Side chains at the interface of a nanobody and a cyanobacterial monooxygenase

An isoleucine on a strand of the target offered a binder two things at once: a hydrophobic side chain to pack against and a backbone available for hydrogen bonding. The target was an antibiotic biosynthesis monooxygenase from Cyanophyceae, and the site extended from this strand across a proline-containing loop to the neighbouring helices. All structures and outcomes described here came from computation, and none was measured experimentally.

Target sequence: MSDSLLTIIARIKAQPGLEARMRQDLLSLLAPTRAESGCITFDLLQDTNDPTVFVLYENWKDQVTLDAHFQQPYVKQVLQAYEETLAEPIAILSLRKIESSRRSQTRE

Starting nanobody (VHH) sequence: QLQLVESGGGLVQAGGSMRLSCAASGSIFNQIMGWHRQAPGKQRELVAAIFKDNTDYDDSVKGRFTISRDNTKNTVYLQMNSLKVEDTAVYYCARSVAYSDLLRYWGQGTQVTVSS

The two are predicted to dock like this:
Amino acid sequence: MSDSLLTIIARIKAQPGLEARMRQDLLSLLAPTRAESGCITFDLLQDTNDPTVFVLYENWKDQVTLDAHFQQPYVKQVLQAYEETLAEPIAILSLRKIESSRRSQTRE
Amino acid sequence: QLQLVESGGGLVQAGGSMRLSCAASGSIFNQIMGWHRQAPGKQRELVAAIFKDNTDYDDSVKGRFTISRDNTKNTVYLQMNSLKVEDTAVYYCARSVAYSDLLRYWGQGTQVTVSS
């Protein structure tokens, strides 16, 4: 459905010893990404048990706005930096929120 | 950055061979590189992918096509042998840092035409 938010969860694992560089690269995305008109949520998280693992939690207006995000020069710079910092390919989930019905709205 | 330029396409007779090249801007070392193709009226489909020493092929080209890479030249190759008319398509080079279409970047494509 074109009006539903598009949720992205990206798991990004840094090579051991490169956690600080990865953190700085990912932090550089926050302000300009949040300024994009299609960006609803863009949060950087780190695994509490594994400091090499980062997660981007994102909500976008639609696929068109997400596609435009990946064309931004600042995004492309970070994608290129991954050649030095990534331990493994990024795992990405592209999701739609499952909406509750009136009968199921109170369940967890 | 993230640019890809394909070359090597053209006209070839069935049973023949052809080698495609894909010159990448920037390093391809930690990237998933691949070739896809799109025949007229069909969806773009994966042909071959390579990540470091690991390769994967669509069943329709297995044993006939070979993907390889040269990290010093940041170039990916597709060697196509025993070509068939059904291999006719526009071939696109692709690069990604993720197992996802969302972060996949494409070249402009090169036409391969296999005549009977």
């Amino acid at each position: 459905m074109s009006d539903s938010l598009l949720t992205i969860i990206a798991r990004i694992k840094a090579q051991p010893g490169l956690e600080a560089r990865m953190r700085q690269d990912l932090l550089s995305l926050l302000a300009p990404t949040r300024a994009e008109s299609g960006c609803i949520t863009f949060d950087l998280l780190q695994d509490t048990n594994d400091p090499t693992v980062f997660v981007l939690y994102e909500n976008w207006k639609d696929q068109v706005t997400l596609d435009a995000h990946f064309q931004q020069p600042y995004v492309k710079q970070v994608l290129q930096a991954y050649e030095e910092t990534l331990a493994e390919p990024i795992a990405i989930l592209s999701l739609r929120k499952i909406e509750s019905s009136r009968r199921s709205q109170t369940r967890e | 950055q993230l640019q890809l330029v394909e070359s090597g396409g053209g006209l070839v007779q069935a049973g023949g061979s052809m080698r495609l090249s894909c010159a990448a801007s920037g390093s391809i070392f930690n990237q998933i590189m691949g070739w896809h193709r799109q025949a007229p009226g069909k969806q773009r489909e994966l042909v071959a992918a390579i990540f470091k020493d690991n390769t994967d092929y669509d069943d329709s080209v297995k044993g006939r096509f070979t993907i390889s890479r040269d990290n010093t030249k940041n170039t990916v190759y597709l060697q196509m042998n025993s070509l068939k008319v059904e291999d006719t398509a526009v071939y696109y080079c692709a690069r990604s840092v993720a197992y996802s279409d969302l972060l996949r970047y494409w070249g402009q494509g090169t036409q391969v035409t296999v005549s009977s």

Residues are numbered sequentially along each chain, not by an antibody scheme. In the starting model, Val97 and Tyr99 of the binder's CDR3 loop paired their backbones with that isoleucine, target Ile90. Binder Leu102, Leu103 and Tyr105 covered a hydrophobic patch formed by target Leu66, Phe70, Leu79 and Ile92. CDR1 lay against target Glu83, and CDR2 against target Pro89. Each round was compared with the parent sequence, meaning the best design up to that point.

Round 1 changed Gln31 to Tyr in CDR1, and predicted affinity decreased. The glutamine had held no steady contact with the target, and the variant could not be placed reliably, so the contacts did not explain the loss.

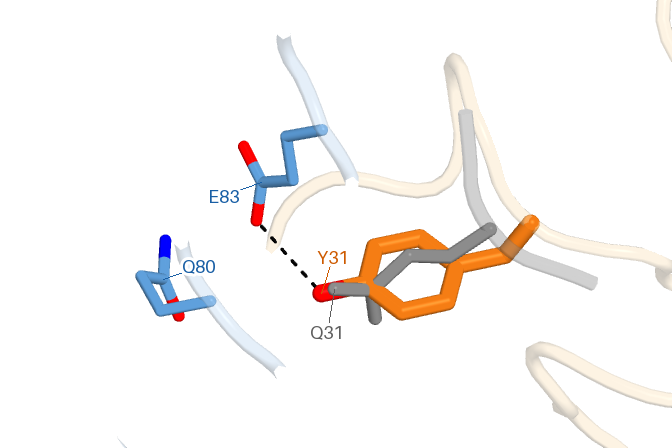
Gln31 to Tyr is shown near target Gln80 and Glu83, with the old side chain gray, the new one orange and target residues blue. Here and below, any dashes link polar atoms that lie close in one sampled model; the discussion ignores those that don't recur across predictions.

Round 2 changed Ser27 to Lys, also in CDR1, and the modelled interface improved. The serine had rested against target Glu83 and hydrogen bonded to it through its own backbone. The lysine instead lay along target Glu84 and formed a salt bridge with it, while binder Asn30 gained a hydrogen bond to the backbone of target Tyr82. A long, positively charged side chain plausibly suited these adjacent glutamates. Lys27 entered the parent sequence.

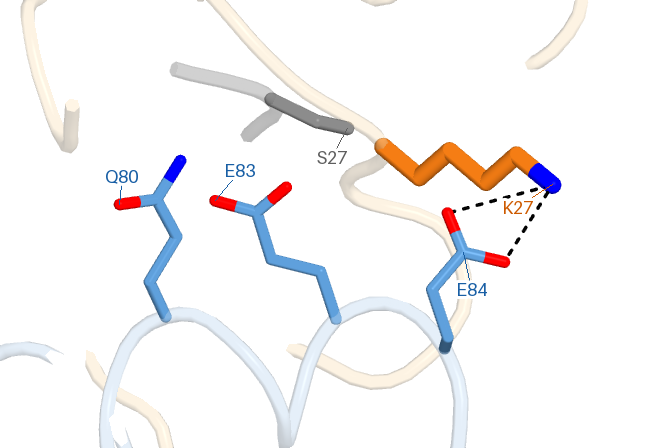
Ser27 to Lys is shown with target Gln80, Glu83 and Glu84.

In round 3, Gly26 to Asn in CDR1 and Ala98 to Gly in CDR3 together decreased predicted affinity. Asn26 gained a hydrogen bond to target Glu83, but Gly98 only grazed target Pro89 and Ile90, where the alanine had packed against Ile90 and Ile92. Removing a methyl group and loosening the backbone beside the strand pairing may have outweighed the new bond, although the two effects were not separated.

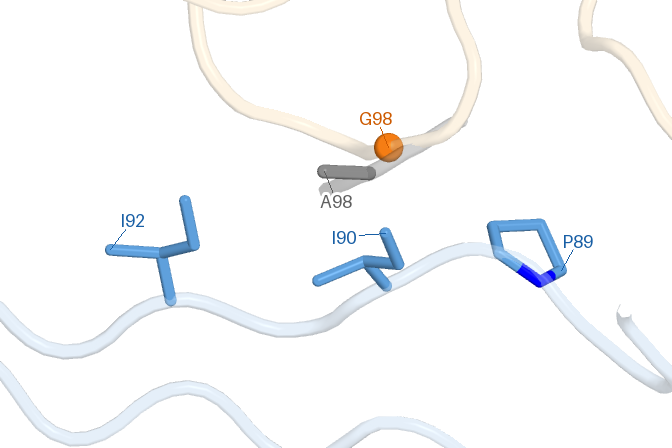
Ala98 to Gly is shown with target Pro89, Ile90 and Ile92.

Round 4 combined Phe29 to Tyr in CDR1 with Leu102 to Tyr in CDR3, and the modelled interface deteriorated. Position 29 lost its already faint contacts. Tyr102 kept the leucine's contacts with target Leu66 and Phe70 and added a hydrogen bond to Gln63, but binder Ser100 left target Ile92 and binder Asn30 lost its bond to target Tyr82. Either tyrosine could have nudged the loops out of place.

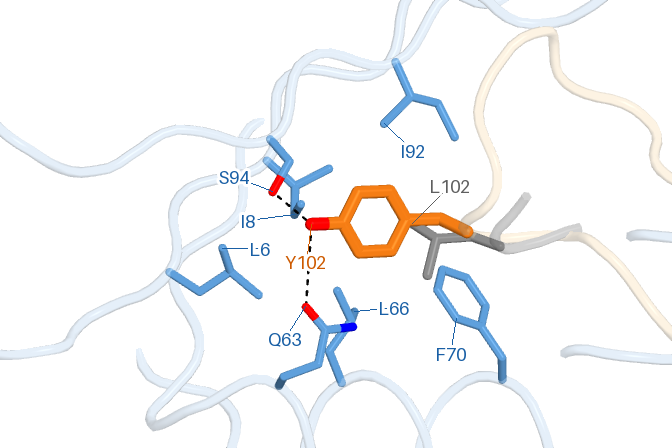
Leu102 to Tyr is shown among target residues including Gln63, Leu66 and Phe70.

Round 5 tested Ala98 to Ile alone. Predicted affinity decreased. The isoleucine touched the same target residues as the alanine, Ile90 and Ile92, yet binder Ser100 lost its contact with Ile92 and binder Lys27 lost its salt bridge. The branched side chain probably needed more room than this position offered, shifting the binder enough to disturb another loop.

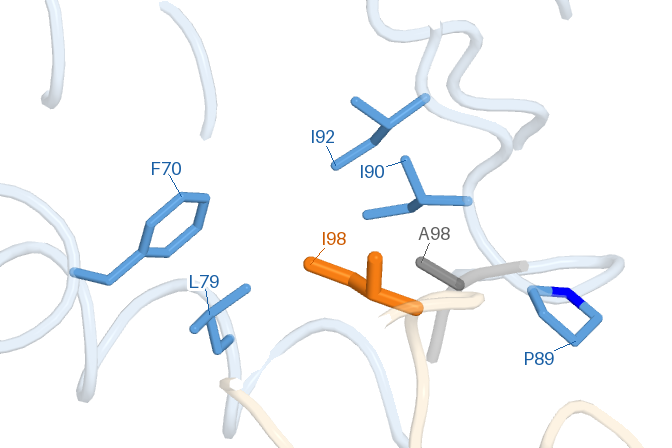
Ala98 to Ile is shown with target Phe70, Leu79, Pro89, Ile90 and Ile92.

With Leu102 to Arg and Leu103 to Trp in round 6, the modelled interface deteriorated severely. The two CDR3 leucines had covered target Leu66, Phe70, Leu79 and Ile92. No dependable arrangement emerged for the variant, so its contacts were unknown. A charge and a bulky ring may have fitted this hydrophobic patch poorly.

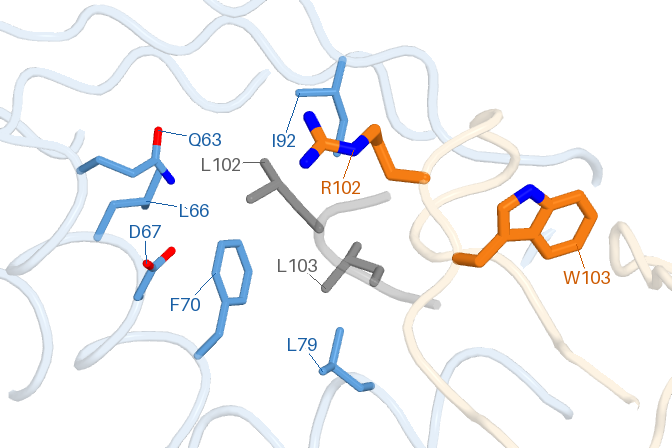
Leu102 to Arg and Leu103 to Trp are overlaid on the parent's pose, near target Leu66, Asp67, Phe70, Leu79 and Ile92.

Round 7 paired Lys52 to Arg in CDR2 with Ala98 to Ser in CDR3, and predicted affinity increased. The lysine had hardly reached target Ala87, whereas the arginine hydrogen bonded to its backbone. Ser98 gave up contact with target Ile92 but stayed against Ile90 and bonded to its backbone. Elsewhere, binder Gln1 and Leu2 settled against target Lys76, binder Lys27 moved its packing from target Glu84 to Glu83, and binder Asn30 lost bonds to the backbone of target Tyr82 and Leu86. Both new side chains can donate hydrogen bonds to backbone carbonyls, so either might have supplied the gain. Both were carried forward.

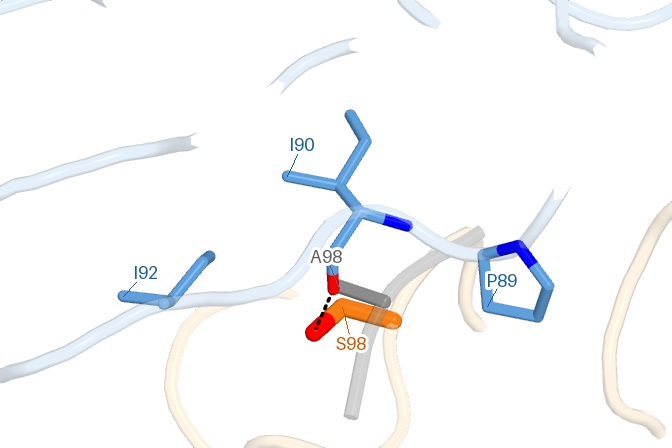
Ala98 to Ser is shown beside target Pro89, Ile90 and Ile92.

Round 8 introduced Gly26 to His in CDR1 and Tyr99 to Ile in CDR3, and predicted affinity decreased sharply. Gly26 had only brushed target Gln80, while Tyr99 had lain against target Pro89. Aromatic rings pack well on proline, and glycine allows backbone shapes that other residues resist, so either loss could have mattered. The variant's placement was too uncertain to tell.

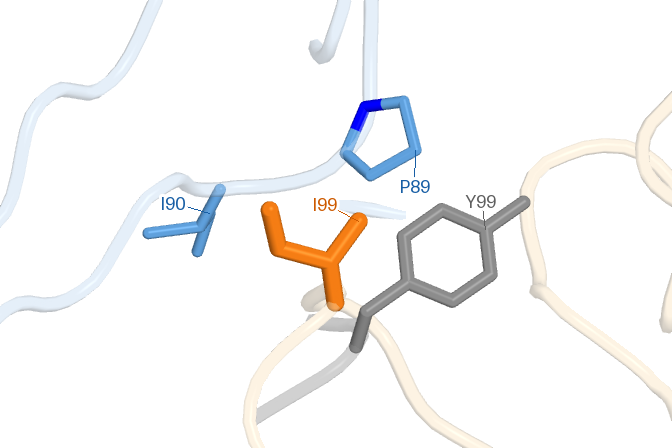
Tyr99 to Ile is shown with target Pro89 and Ile90.

In round 9, Val97 to Gly and Leu102 to Asn, both in CDR3, made the modelled interface deteriorate greatly. Val97 had packed against target Tyr82 and Ile90 while pairing with the Ile90 backbone, and Leu102 sat only loosely over its patch in this parent. The variant had no reliable binding geometry. Stripping away hydrophobic surface while making the paired segment more flexible was a likely cause.

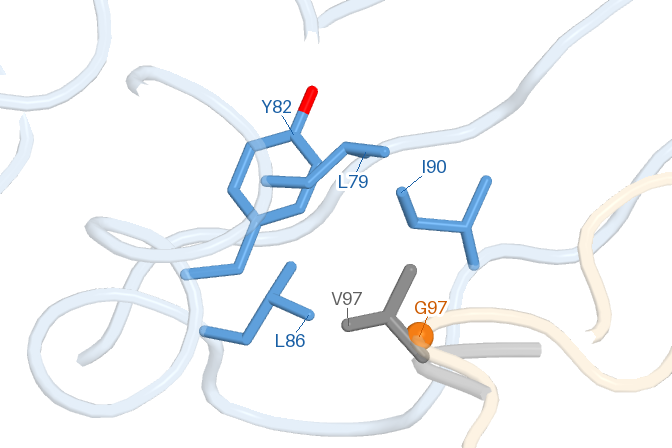
Val97 to Gly is shown with target Leu79, Tyr82, Leu86 and Ile90.

Round 10 changed Phe29 to His in CDR1 and Tyr105 to Leu in CDR3. A large decrease in predicted affinity followed. Position 29 lost its backbone hydrogen bond to target Glu83. Tyr105 had bonded to the backbone of target Phe70 and leaned on Lys76 and Leu79, but the leucine made no lasting contact, and binder Gln1 and Leu2 also came away from the target. The shorter side chain may have failed to reach the helix, though His29 could have shared the blame.

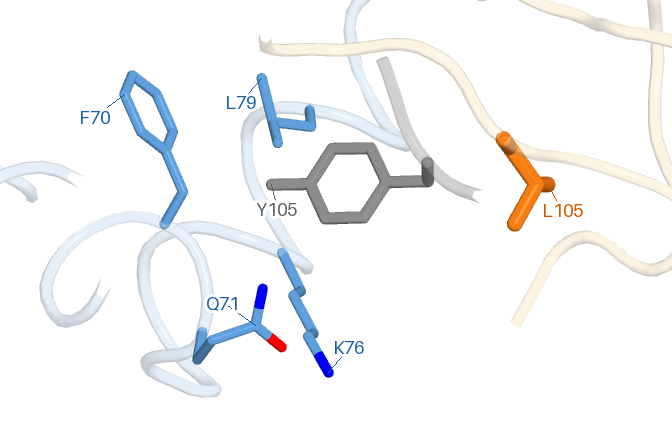
Tyr105 to Leu is shown with target Phe70, Gln71, Lys76 and Leu79.

Round 11 made a substitution in each CDR, Gln31 to Leu, Asn54 to Gly and Leu102 to Arg, and the modelled interface deteriorated markedly. Leu31 packed against target Glu83, which the glutamine had scarcely touched, and position 54 remained without a steady contact. Arg102 met target Phe70 and formed a salt bridge with Asp67, but binder Gln1 and Leu2 again lost their contacts. A new salt bridge was thus no guarantee of a better interface overall.

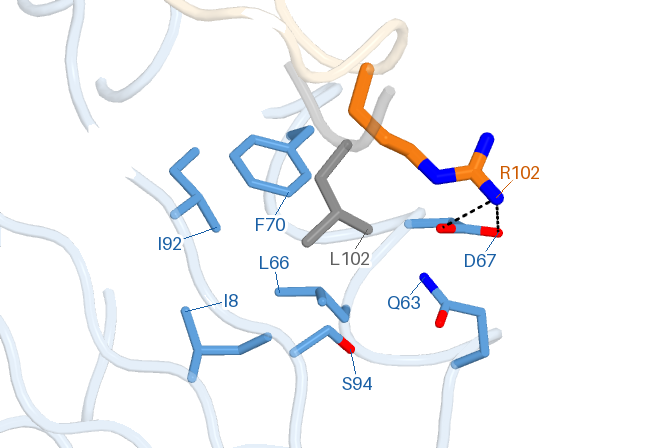
Leu102 to Arg is shown among target residues including Leu66, Asp67 and Phe70.

Round 12 tested Ser98 to Met by itself, and predicted affinity decreased steeply. The methionine packed against target Ile90 and Ile92 but could not replace the serine's hydrogen bond. Binder Tyr99 regained its backbone pairing with Ile90, and binder Asn30 and Leu102 also gained contacts, yet the binder's N-terminus lifted from target Lys76 and Leu79. Together with round 5, this suggested that bulk at position 98 was accommodated at the expense of distant contacts.

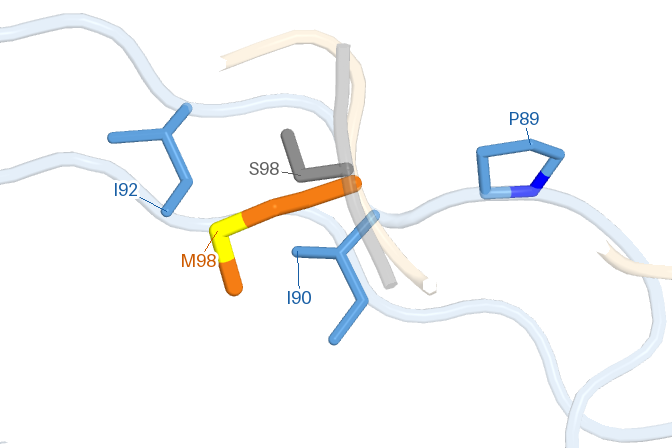
Ser98 to Met is shown with target Pro89, Ile90 and Ile92.

When round 13 made Leu102 to Arg alone, the modelled interface deteriorated severely. The arginine packed against target Leu66 and Phe70 and hydrogen bonded to Ser94, all of which the leucine had only skimmed. The contacts alone did not explain the loss, but drawing a charged group out of water onto a hydrophobic surface might have. This substitution was sufficient for a large penalty, so it probably contributed in rounds 6 and 11.

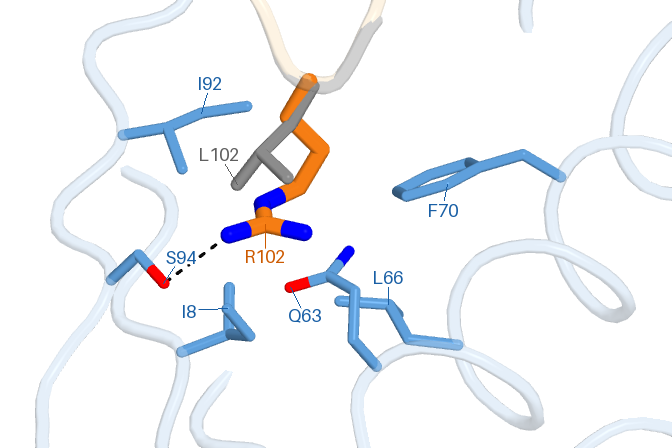
Leu102 to Arg is shown among target residues including Leu66, Phe70 and Ser94.

Round 14 combined Phe29 to Val with Leu103 to Ile and left predicted affinity essentially unchanged. Val29 kept the backbone hydrogen bond to target Glu83, an interaction that does not use the side chain. Ile103 covered target Phe70, Leu79 and Ile92 as the leucine had, consistent with their similar size and hydrophobicity. The parent sequence was retained.

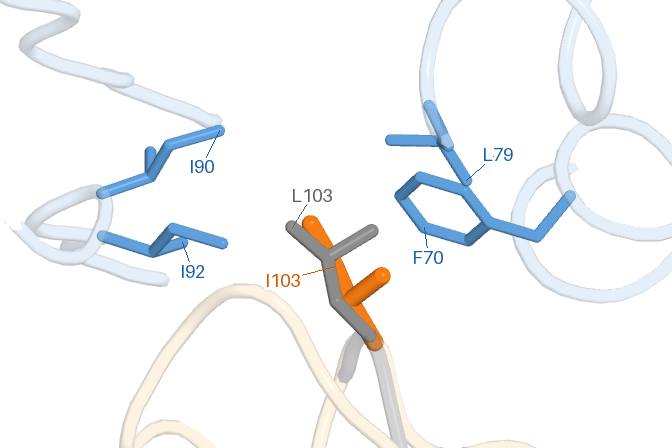
Leu103 to Ile is shown with target Phe70, Leu79, Ile90 and Ile92.

Round 15 brought together Phe51 to Trp in CDR2 with Val97 to Phe and Ser98 to Ala in CDR3, and the modelled interface improved. The broader ring of Trp51 extended the contact with target Pro89 to Glu88. Phe97 kept the backbone pairing with target Ile90, while its packing moved from Tyr82 and Ile90 to Tyr82 and Leu79. Ala98 traded the serine's hydrogen bond for renewed contact with target Ile92. Binder Tyr99 also paired with Ile90 again, and binder Asn30 recovered its bonds to the backbone of target Tyr82 and Leu86. Larger aromatic rings plausibly filled the hydrophobic surface more fully, but no single substitution could be credited. All three entered the parent sequence.

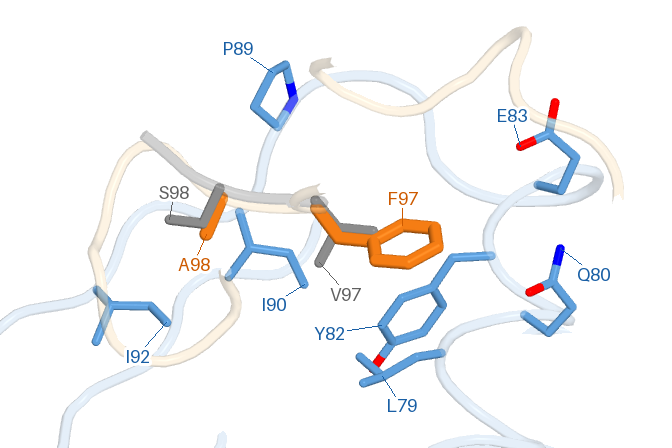
Val97 to Phe and Ser98 to Ala are shown among target residues including Leu79, Tyr82, Ile90 and Ile92.

In round 16, Phe29 to Trp and Tyr105 to Phe left the modelled interface about as good as before. Trp29 preserved the backbone bond to target Glu83. Phe105 stayed against target Leu79 but, lacking a hydroxyl, lost the bond to Phe70, while binder Gln1 gained contact with target Gln80. Set beside round 10, this hinted that the ring at position 105 mattered more than its hydroxyl. Neither substitution was kept.

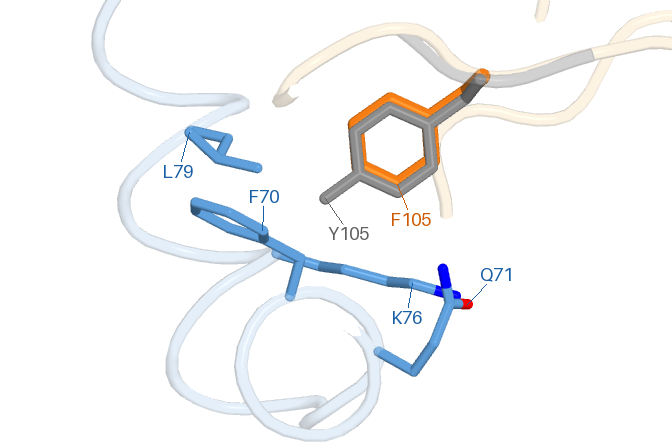
Tyr105 to Phe is shown with target Phe70, Gln71, Lys76 and Leu79.

The best design overall came from round 15. It differed from the start by Ser27 to Lys, Phe51 to Trp, Lys52 to Arg and Val97 to Phe, with position 98 back at alanine. It ranked far above the start in predicted affinity, and its interface was modelled with moderate confidence.

Final nanobody sequence: QLQLVESGGGLVQAGGSMRLSCAASGKIFNQIMGWHRQAPGKQRELVAAIWRDNTDYDDSVKGRFTISRDNTKNTVYLQMNSLKVEDTAVYYCARSFAYSDLLRYWGQGTQVTVSS

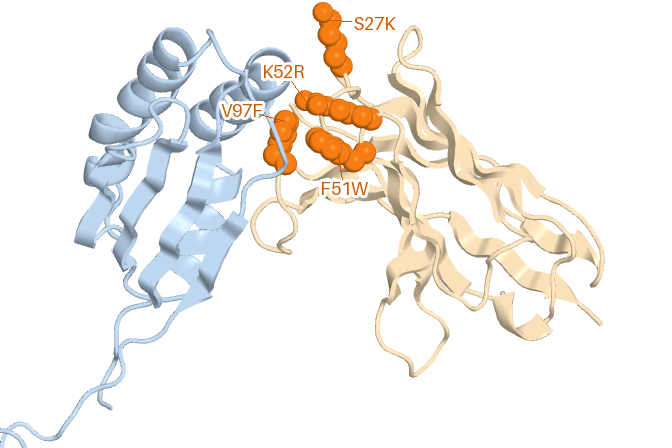
The whole final complex is shown with the target pale blue, the binder pale orange and the side chains that differ from the start as orange spheres.

Against this target, the predictions favored a CDR3 whose backbone paired with target Ile90 at binder positions 97 and 99, with aromatic side chains there to meet target Leu79, Tyr82 and Pro89. Between them, position 98 did best with a small residue, alanine or serine. The target's hydrophobic patch was best served by binder leucine at 102, leucine or isoleucine at 103, and an aromatic ring at 105. Around this core, the favored binder had lysine at 27 near target Glu83 and Glu84, Asn30 bonding to the target backbone, and tryptophan at 51 and arginine at 52 along the target loop from Ala87 to Pro89, although those last two were tested only alongside other substitutions. Binder position 29 accepted several hydrophobic side chains.

The clearest things to avoid in the binder, each tested alone, were isoleucine or methionine at 98, arginine at 102 and, for unexplained reasons, tyrosine at 31. Combined substitutions also argued against glycine at 97 or 98, removing the ring at 99 or 105, and changes that pulled the binder's N-terminus away from target Lys76 and Leu79.